The target is ribosomal RNA small subunit methyltransferase D from Gammaproteobacteria: MARKTETKLTHAPQHVKIIGGQWRGTKLPVMLKPHLRPTASRTRETLFNWLHASIAGSLCLDMFAGSGVLGFEAVSRGARAATLIDNDAQVVAQLRQQAARLNTEAITIMHMNAVQYLSQTQLQYDTIFIDPPFHNHDLAQLLEQLIKSPCLKRNTQIYLEAPSGSLPQQLPVGLDWRRQSQAGAVEYGLLST

The starting design is a 63-residue minibinder: QVTFRDVLDAIRRGDLPEARRLYREFKASASASDSDEDINQANELRVLLRVYGYRARERRRRQ

Structure prediction before any mutation:
């Protein structure tokens, strides 16, 4: 009982801040989930430093948007547009509220399954964020589905985040690691086509 | 009725005024249907129009 009902004990942040760009300092609400944490500010700083030369004018996909912090950060830093996918109706409603609050046309929110979107999209993306909730996701399988998608183009950059020790050891043909790092119990990196 | 394909084809041939006209018709129908599928399709077309318009303006600047 106590460990399953200790959702309030986690002290999960209620908000995350956009770190840079036109929306620097904006707080985005975070769903309270005791087993999940939003991408840490330090990790997001590292990621967007890695993307510094390529983010402006780019088209980004946030496959498991959640709070939307990765997609919102990308547009804040000059991405042309970001598509934010989430399967949860409550998450989608919150994302739409935040995009409206920021009065932006550069954020598009889709209520649908991320893998289904990969099979249907008519867009090719420059940058793709993959930060699914842990449990019930096989990152290696997800990458196999991604490499088959028409959404990839030459030099698409793909961000992965996972618990330490959980990043795939083998990649599908056509993807290579360009960056990897670790922060505490989390490891993350950029793949490239 | 304007279809997703009608708008997409106009975007791909670079006829932005026609693509925007068709998109407005498609979006109005999608909003009336209250269908996630139709709304997602309208959203996809909006992103396509935004991306295509941006790239067309960048080409003109380079000329």
């Amino acid at each position: 009982m106590a460990r399953k009902t200790e959702t309030k004990l986690t002290h999960a942040p209620q908000h995350v801040k956009i770190i840079g760009g036109q929306w620097r300092g904006t707080k985005l609400p975070v769903m309270l989930k005791p087993h999940l944490r939003p991408t840490a500010s330090r990790t997001r700083e590292t990621l967007f430093n890695w993307l510094h030369a390529s983010i402006a004018g780019s088209l980004c996909l946030d496959m498991f948007a959640g709070s939307g912090v990765l997609g919102f950060e990308a547009v804040s830093r000059g991405a042309r547009a970001a598509t934010l996918i989430d399967n949860d109706a409550q998450v989608v409603a919150q994302l739409r509220q935040q995009a409206a609050r920021l009065n932006t046309e550069a954020i598009t929110i889709m209520h649908m399954n991320a893998v289904q979107y990969l099979s249907q999209t008519q867009l090719q993306y420059d940058t793709i964020f993959i930060d699914p909730p842990f449990h019930n996701h096989d990152l290696a399988q997800l990458l196999e589905q991604l490499i088959k998608s028409p959404c990839l183009k030459r030099n698409t950059q793909i961000y992965l985040e996972a618990p330490s020790g959980s990043l795939p050891q083998q990649l599908p043909v056509g993807l290579d690691w360009r960056r990897q790092s670790q922060a505490g119990a989390v490891e993350y990196g950029l793949l490239s086509t | 009725q304007v279809t997703f394909r009608d708008v997409l084809d106009a975007i791909r041939r670079g006829d932005l005024p026609e693509a925007r006209r068709l998109y407005r018709e498609f979006k109005a129908s999608a909003s009336a249907s209250d269908s996630d599928e139709d709304i997602n399709q309208a959203n996809e077309l909006r992103v396509l129009l935004r991306v295509y318009g941006y790239r067309a303006r960048e080409r003109r600047r380079r000329q």

The binder's third helix lies across target strands carrying L59 and I107 to H111, flanked by R80 and by Y117 and the T121 to L123 loop. Its first helix reaches target Q122. All structures and outcomes here are computed from a structural model, so they are plausible but unmeasured. Each candidate mutates the baseline, the best binder so far.

## Candidate 1

Binder L48 rests against target Q122 and L123, and binder Y54 against target R80. What does L48Y + Y54T do?

Prediction: The modelled interaction gets weaker. T54 still meets R80, but Y48 keeps only L123, and binder L8 also loses Q122. The larger ring may fit this loop poorly, though neither mutation is tested alone.

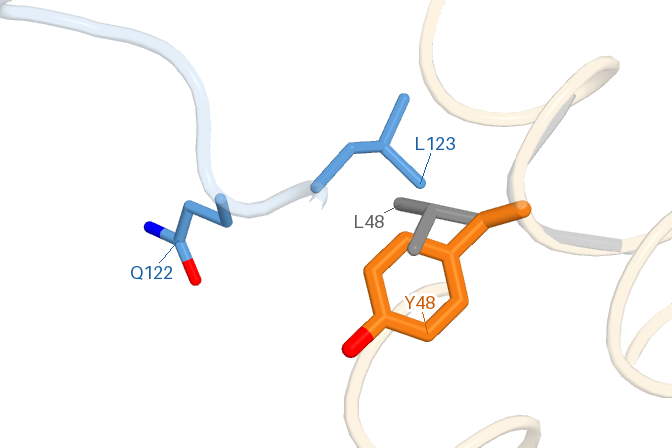
L48Y beside target Q122 and L123, with the old side chain gray, the new one orange and target residues blue. The close-ups each come from a single predicted structure, whose polar contacts are dashed; the description keeps to bonds found in a majority of the models.

## Candidate 2

Binder E44 hydrogen-bonds to target Y117, T121 and the Q122 backbone. Binder R46 bonds to target T108 and the E105 and I107 backbone, and binder R50 to target R80. How does E44D + R46Y + R50Y fare?

Prediction: It is strongly disfavored, and the binder cannot be placed reliably. A shorter acid and two aromatic rings probably cannot reproduce those bonds.

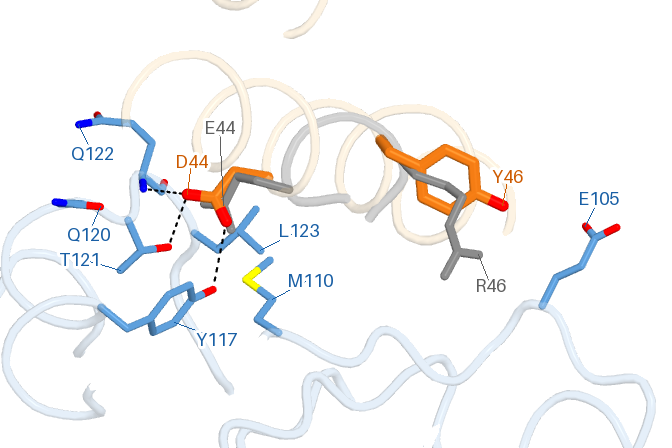
E44D and R46Y with target residues including E105, Y117 and T121.

## Candidate 3

Binder L8, E44 and L48 all meet the target loop around Q122. What follows from L8K + E44S + L48M?

Prediction: The combination is expected to hurt badly, leaving no dependable arrangement. Serine may be too short to replace glutamate, but the leucine mutations could contribute.

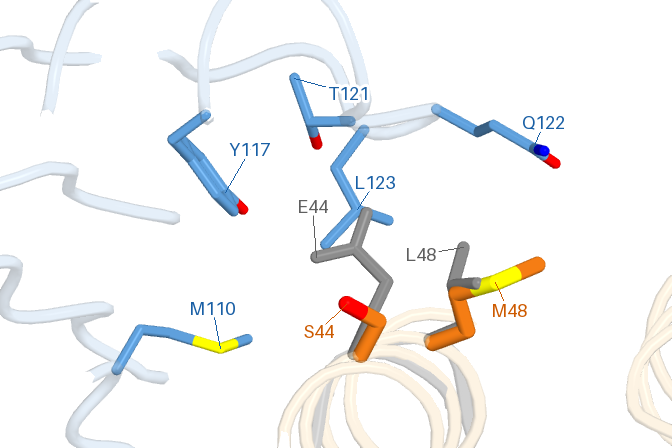
E44S and L48M near target Y117, T121, Q122 and L123.

## Candidate 4

Binder R12 and E44 hydrogen-bond to the target's Q122 loop, while binder Y54 leans on target R80. What about R12S + E44N + Y54S?

Prediction: This candidate is far inferior by the score, with its placement uncertain. All three side chains shorten, plausibly leaving their partners out of reach.

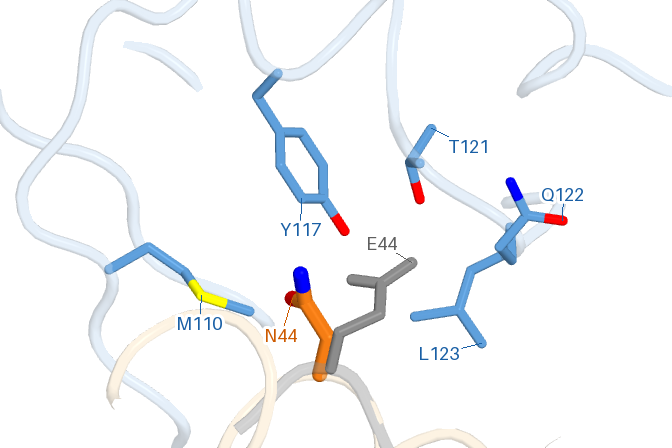
E44N laid onto the baseline's pose, near target Y117, T121 and Q122.

## Candidate 5

Binder L8 offers target Q122 a nonpolar surface. What happens with the acid of L8E?

Prediction: It is predicted to impair binding. E8 only grazes Q122, and hydrogen bonds vanish from binder R12 to Q122 and from binder D36 and N40 to target H111. A new salt bridge between binder R55 and target D126 apparently cannot compensate.

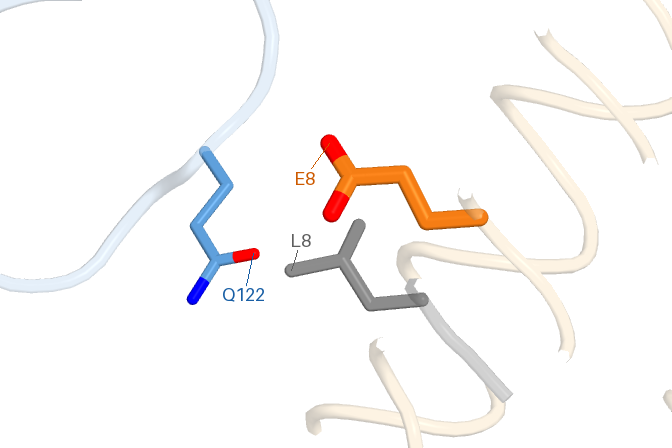
L8E beside target Q122.

## Candidate 6

And if L8W presents target Q122 with a large ring in place of leucine?

Prediction: The score is essentially unchanged, so L8 stays. W8 keeps the packing, although binder R12 loses its bond to Q122. Nonpolar character seems to matter more here than size.

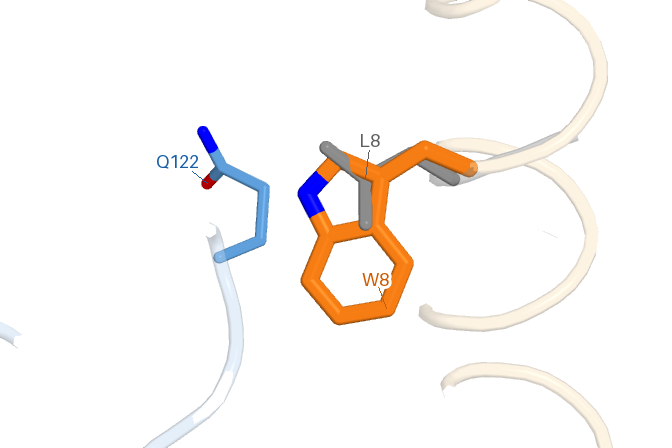
L8W beside target Q122.

## Candidate 7

Binder E44 bonds to target Y117 and T121, and binder V47 nestles against target T108 and L123. E44Q + V47T nearly preserves both shapes. How does the interface respond?

Prediction: The modelled interaction gets much weaker. Q44 keeps its bonds to T121 and the target's Q122 backbone but loses the one to Y117. T47 gains a bond to T108, while the binder's bonds to target H111 disappear. Removing glutamate's charge, putting a hydroxyl among target leucines, or both may be responsible.

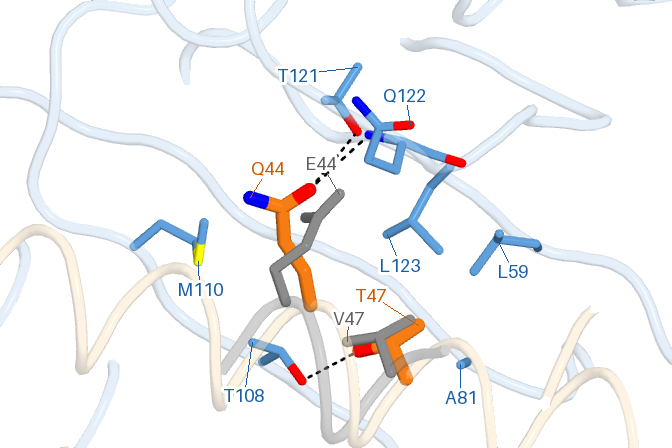
E44Q and V47T among target L59, T108, T121 and L123.

## Candidate 8

The ring of binder F4 lies against target Q122. What is the effect of F4A?

Prediction: The calculation strongly disfavors it. A4 makes no lasting target contact, and binder N40 loses target M112. Such a large penalty suggests that the ring may also brace the binder's own helices.

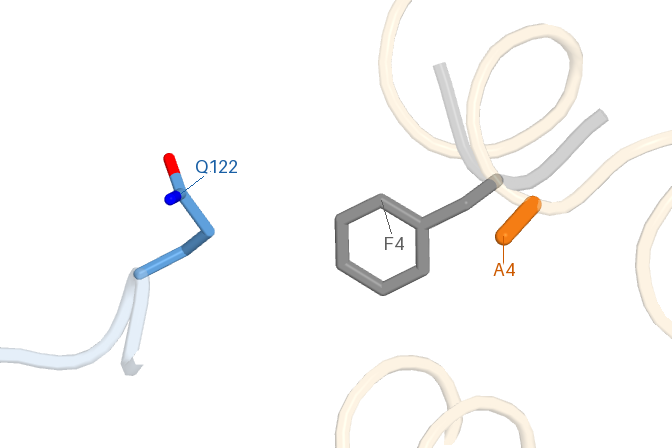
F4A beside target Q122.

## Candidate 9

Binder R12 and E44 bond to the target's Q122 loop, whereas binder R57 has no regular partner. Where does R12G + E44K + R57K land?

Prediction: It scores far below the baseline and yields no trustworthy complex. Lysine cannot accept hydrogen bonds as glutamate does, and glycine may loosen the first helix.

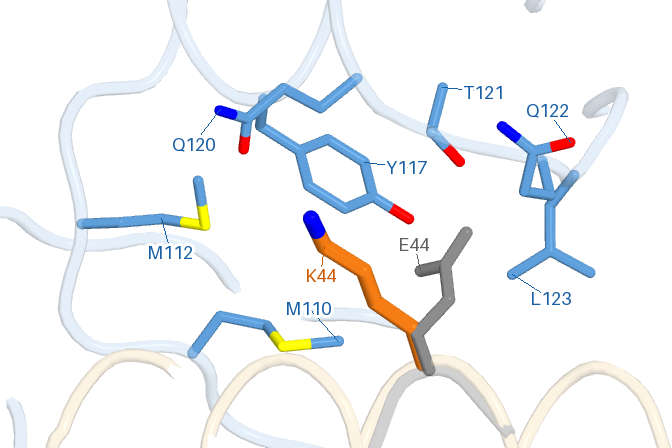
E44K laid onto the baseline's pose, near target Y117, T121 and Q122.

## Candidate 10

Binder R46 hydrogen-bonds to target T108 and the backbone of E105 and I107. What does R46Q change?

Prediction: It is expected to hurt. Q46 loses these bonds and finds no replacement. A longer, positive donor probably suits the backbone carbonyls better.

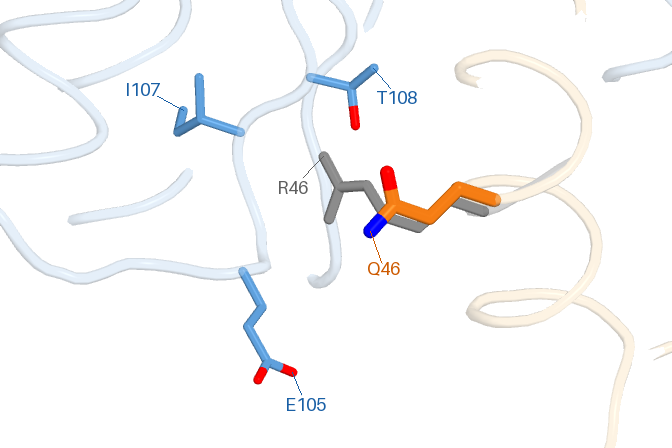
R46Q with target E105, I107 and T108.

## Candidate 11

Binder N40 touches target M110 and M112 and bonds to the H111 backbone. Binder E44 bonds to target Y117 and T121, and binder R55 sits near the similarly charged target K153. What comes of N40M + E44I + R55Y?

Prediction: Binding is predicted to be severely impaired, and no reliable placement emerges. Methionine and isoleucine cannot supply the old hydrogen bonds, which probably outweighs any relief from repulsion.

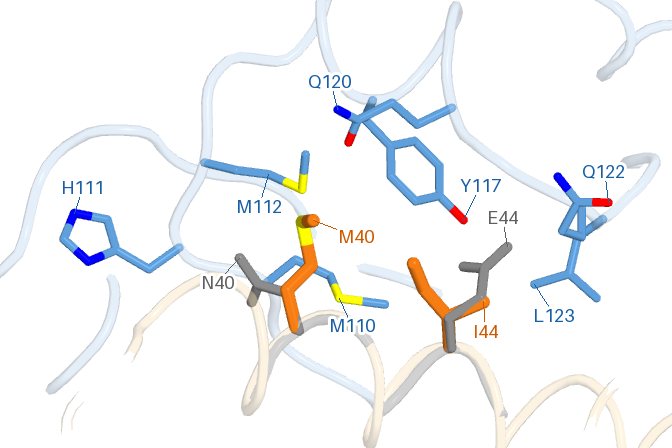
E44I and N40M laid onto the baseline's pose, near target M110, H111, M112 and Y117.

## Candidate 12

Binder R57 has no persistent target contact. Does R57V matter?

Prediction: The calculation is about indifferent, and R57 stays. Valine finds no partner either, consistent with a peripheral position.

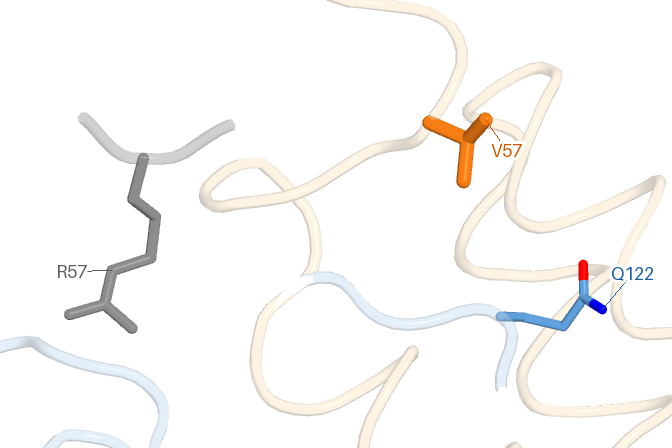
R57V with target Q122, the old binder laid onto the new pose.

## Candidate 13

Binder R46 bonds to target E105, I107 and T108, and binder Y54 lies against target R80. How does R46K + Y54D compare?

Prediction: The modelled interaction gets stronger, and this becomes the baseline. K46 only brushes its partners, while D54 keeps the packing and adds a salt bridge to R80. That charge pairing is the likely gain, although it is not isolated.

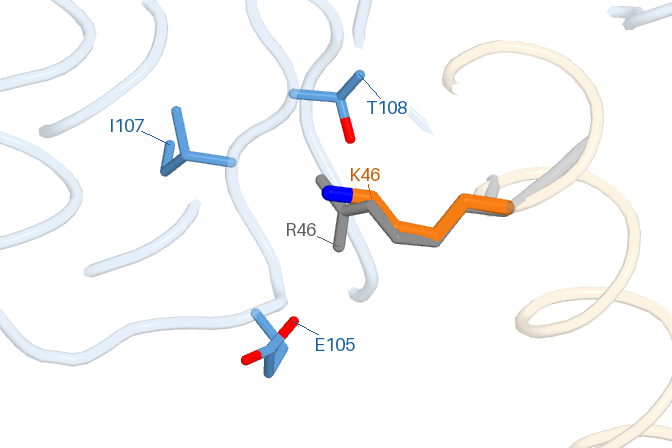
R46K with target E105, I107 and T108.

## Candidate 14

Binder F4 touches target Q122. Binder N43 meets target T108 and M110 and bonds to the I109 backbone, while binder R50 meets target A106 and bonds to the R80 backbone. What should we expect of F4Y + N43S + R50E?

Prediction: It is inferior by the score. All three new residues make only glancing contact, and binder E44 loses target Y117, although binder K46 gains a salt bridge to target E105. The blame cannot be assigned to one mutation.

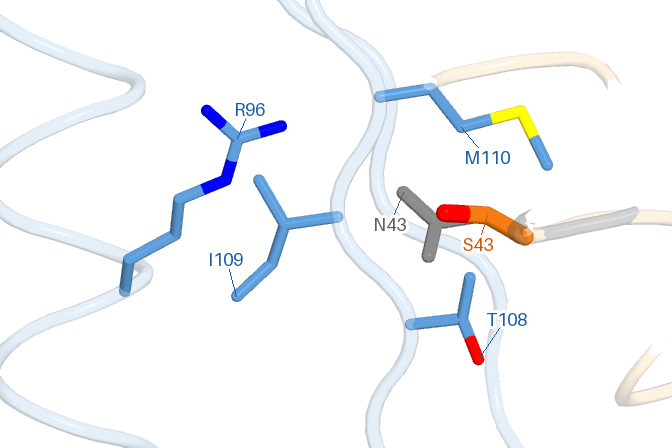
N43S with target R96, T108, I109 and M110.

## Candidate 15

What if N43G removes the side chain that meets target T108, I109 and M110?

Prediction: It is favored by the calculation and joins the baseline. G43 hardly touches the strand, but binder K46 now bonds to the target's I107 backbone and binder V47 reaches target L59. Although glycine usually destabilizes helices, its small size may let this one settle more snugly.

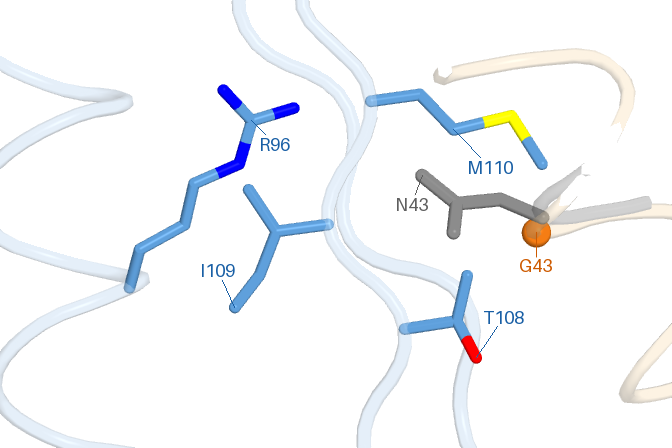
N43G with target R96, T108, I109 and M110.

## Candidate 16

Binder S35 sits in a loop with no sustained target contact. What does S35L bring?

Prediction: The score stays about level, so S35 is retained. Leucine also fails to engage the target, presumably being too distant.

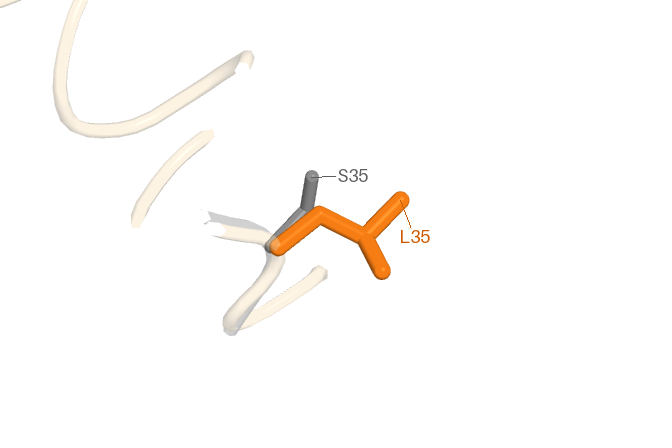
S35L, with no target residue close enough to draw.

## Candidate 17

Binder G14 and E37 have no steady target partners, while binder R50 meets target A106 and the R80 backbone. How does G14F + E37V + R50L do?

Prediction: It is predicted to improve binding and becomes the baseline. L50 rests against R80, while F14 and V37 remain off the interface. Leucine may suit the hydrocarbon stretch of R80 without bringing positive charge, though the other mutations could act through the binder's fold.

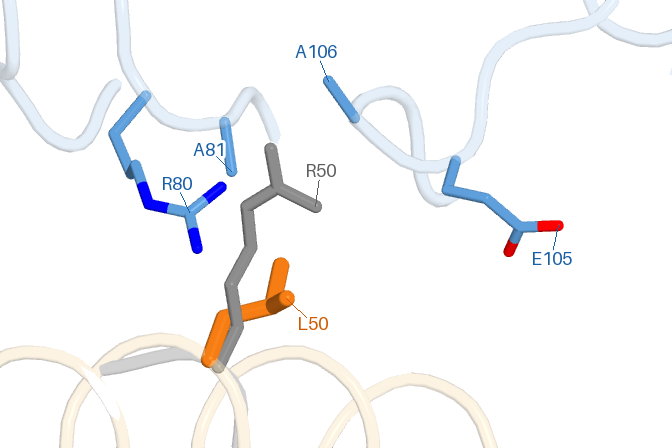
R50L with target R80, A81, E105 and A106.

## What does this target want?

The best design, far superior to the start by the score, carries G14F + E37V + N43G + R46K + R50L + Y54D: QVTFRDVLDAIRRFDLPEARRLYREFKASASASDSDVDINQAGELKVLLLVYGDRARERRRRQ

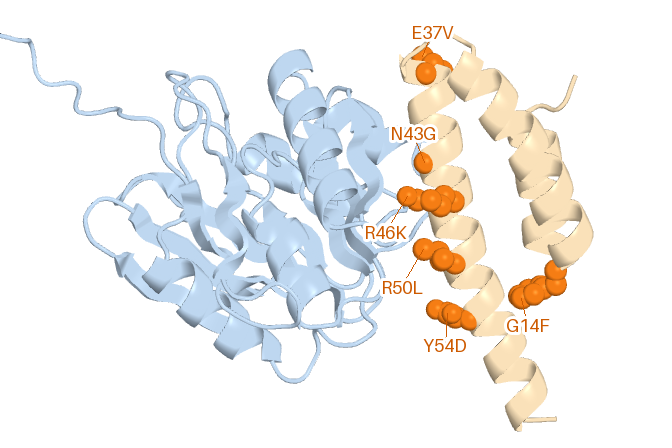
The final complex, with the target pale blue, the binder pale orange and side chains that differ from the start as orange spheres.

The predictions favor keeping binder E44 bonded to target Y117, T121 and the Q122 backbone. Every candidate replacing it scores far worse, though each carries other mutations too. Around target Q122 and L123, they favor binder F4, a nonpolar residue at 8, and the retained R12 and L48. Binder V47 and V51 cover target L59, while binder D36 and N40 bond to target H111.

Along the target strand, the calculation prefers glycine at binder position 43 and a long, positive donor at 46. Facing target R80, it favors leucine at 50 and aspartate at 54, each tested only in combination. It argues against trimming F4 to alanine, placing an acid at 8 or glutamine at 46, and, less certainly, making 47 polar or 48 aromatic.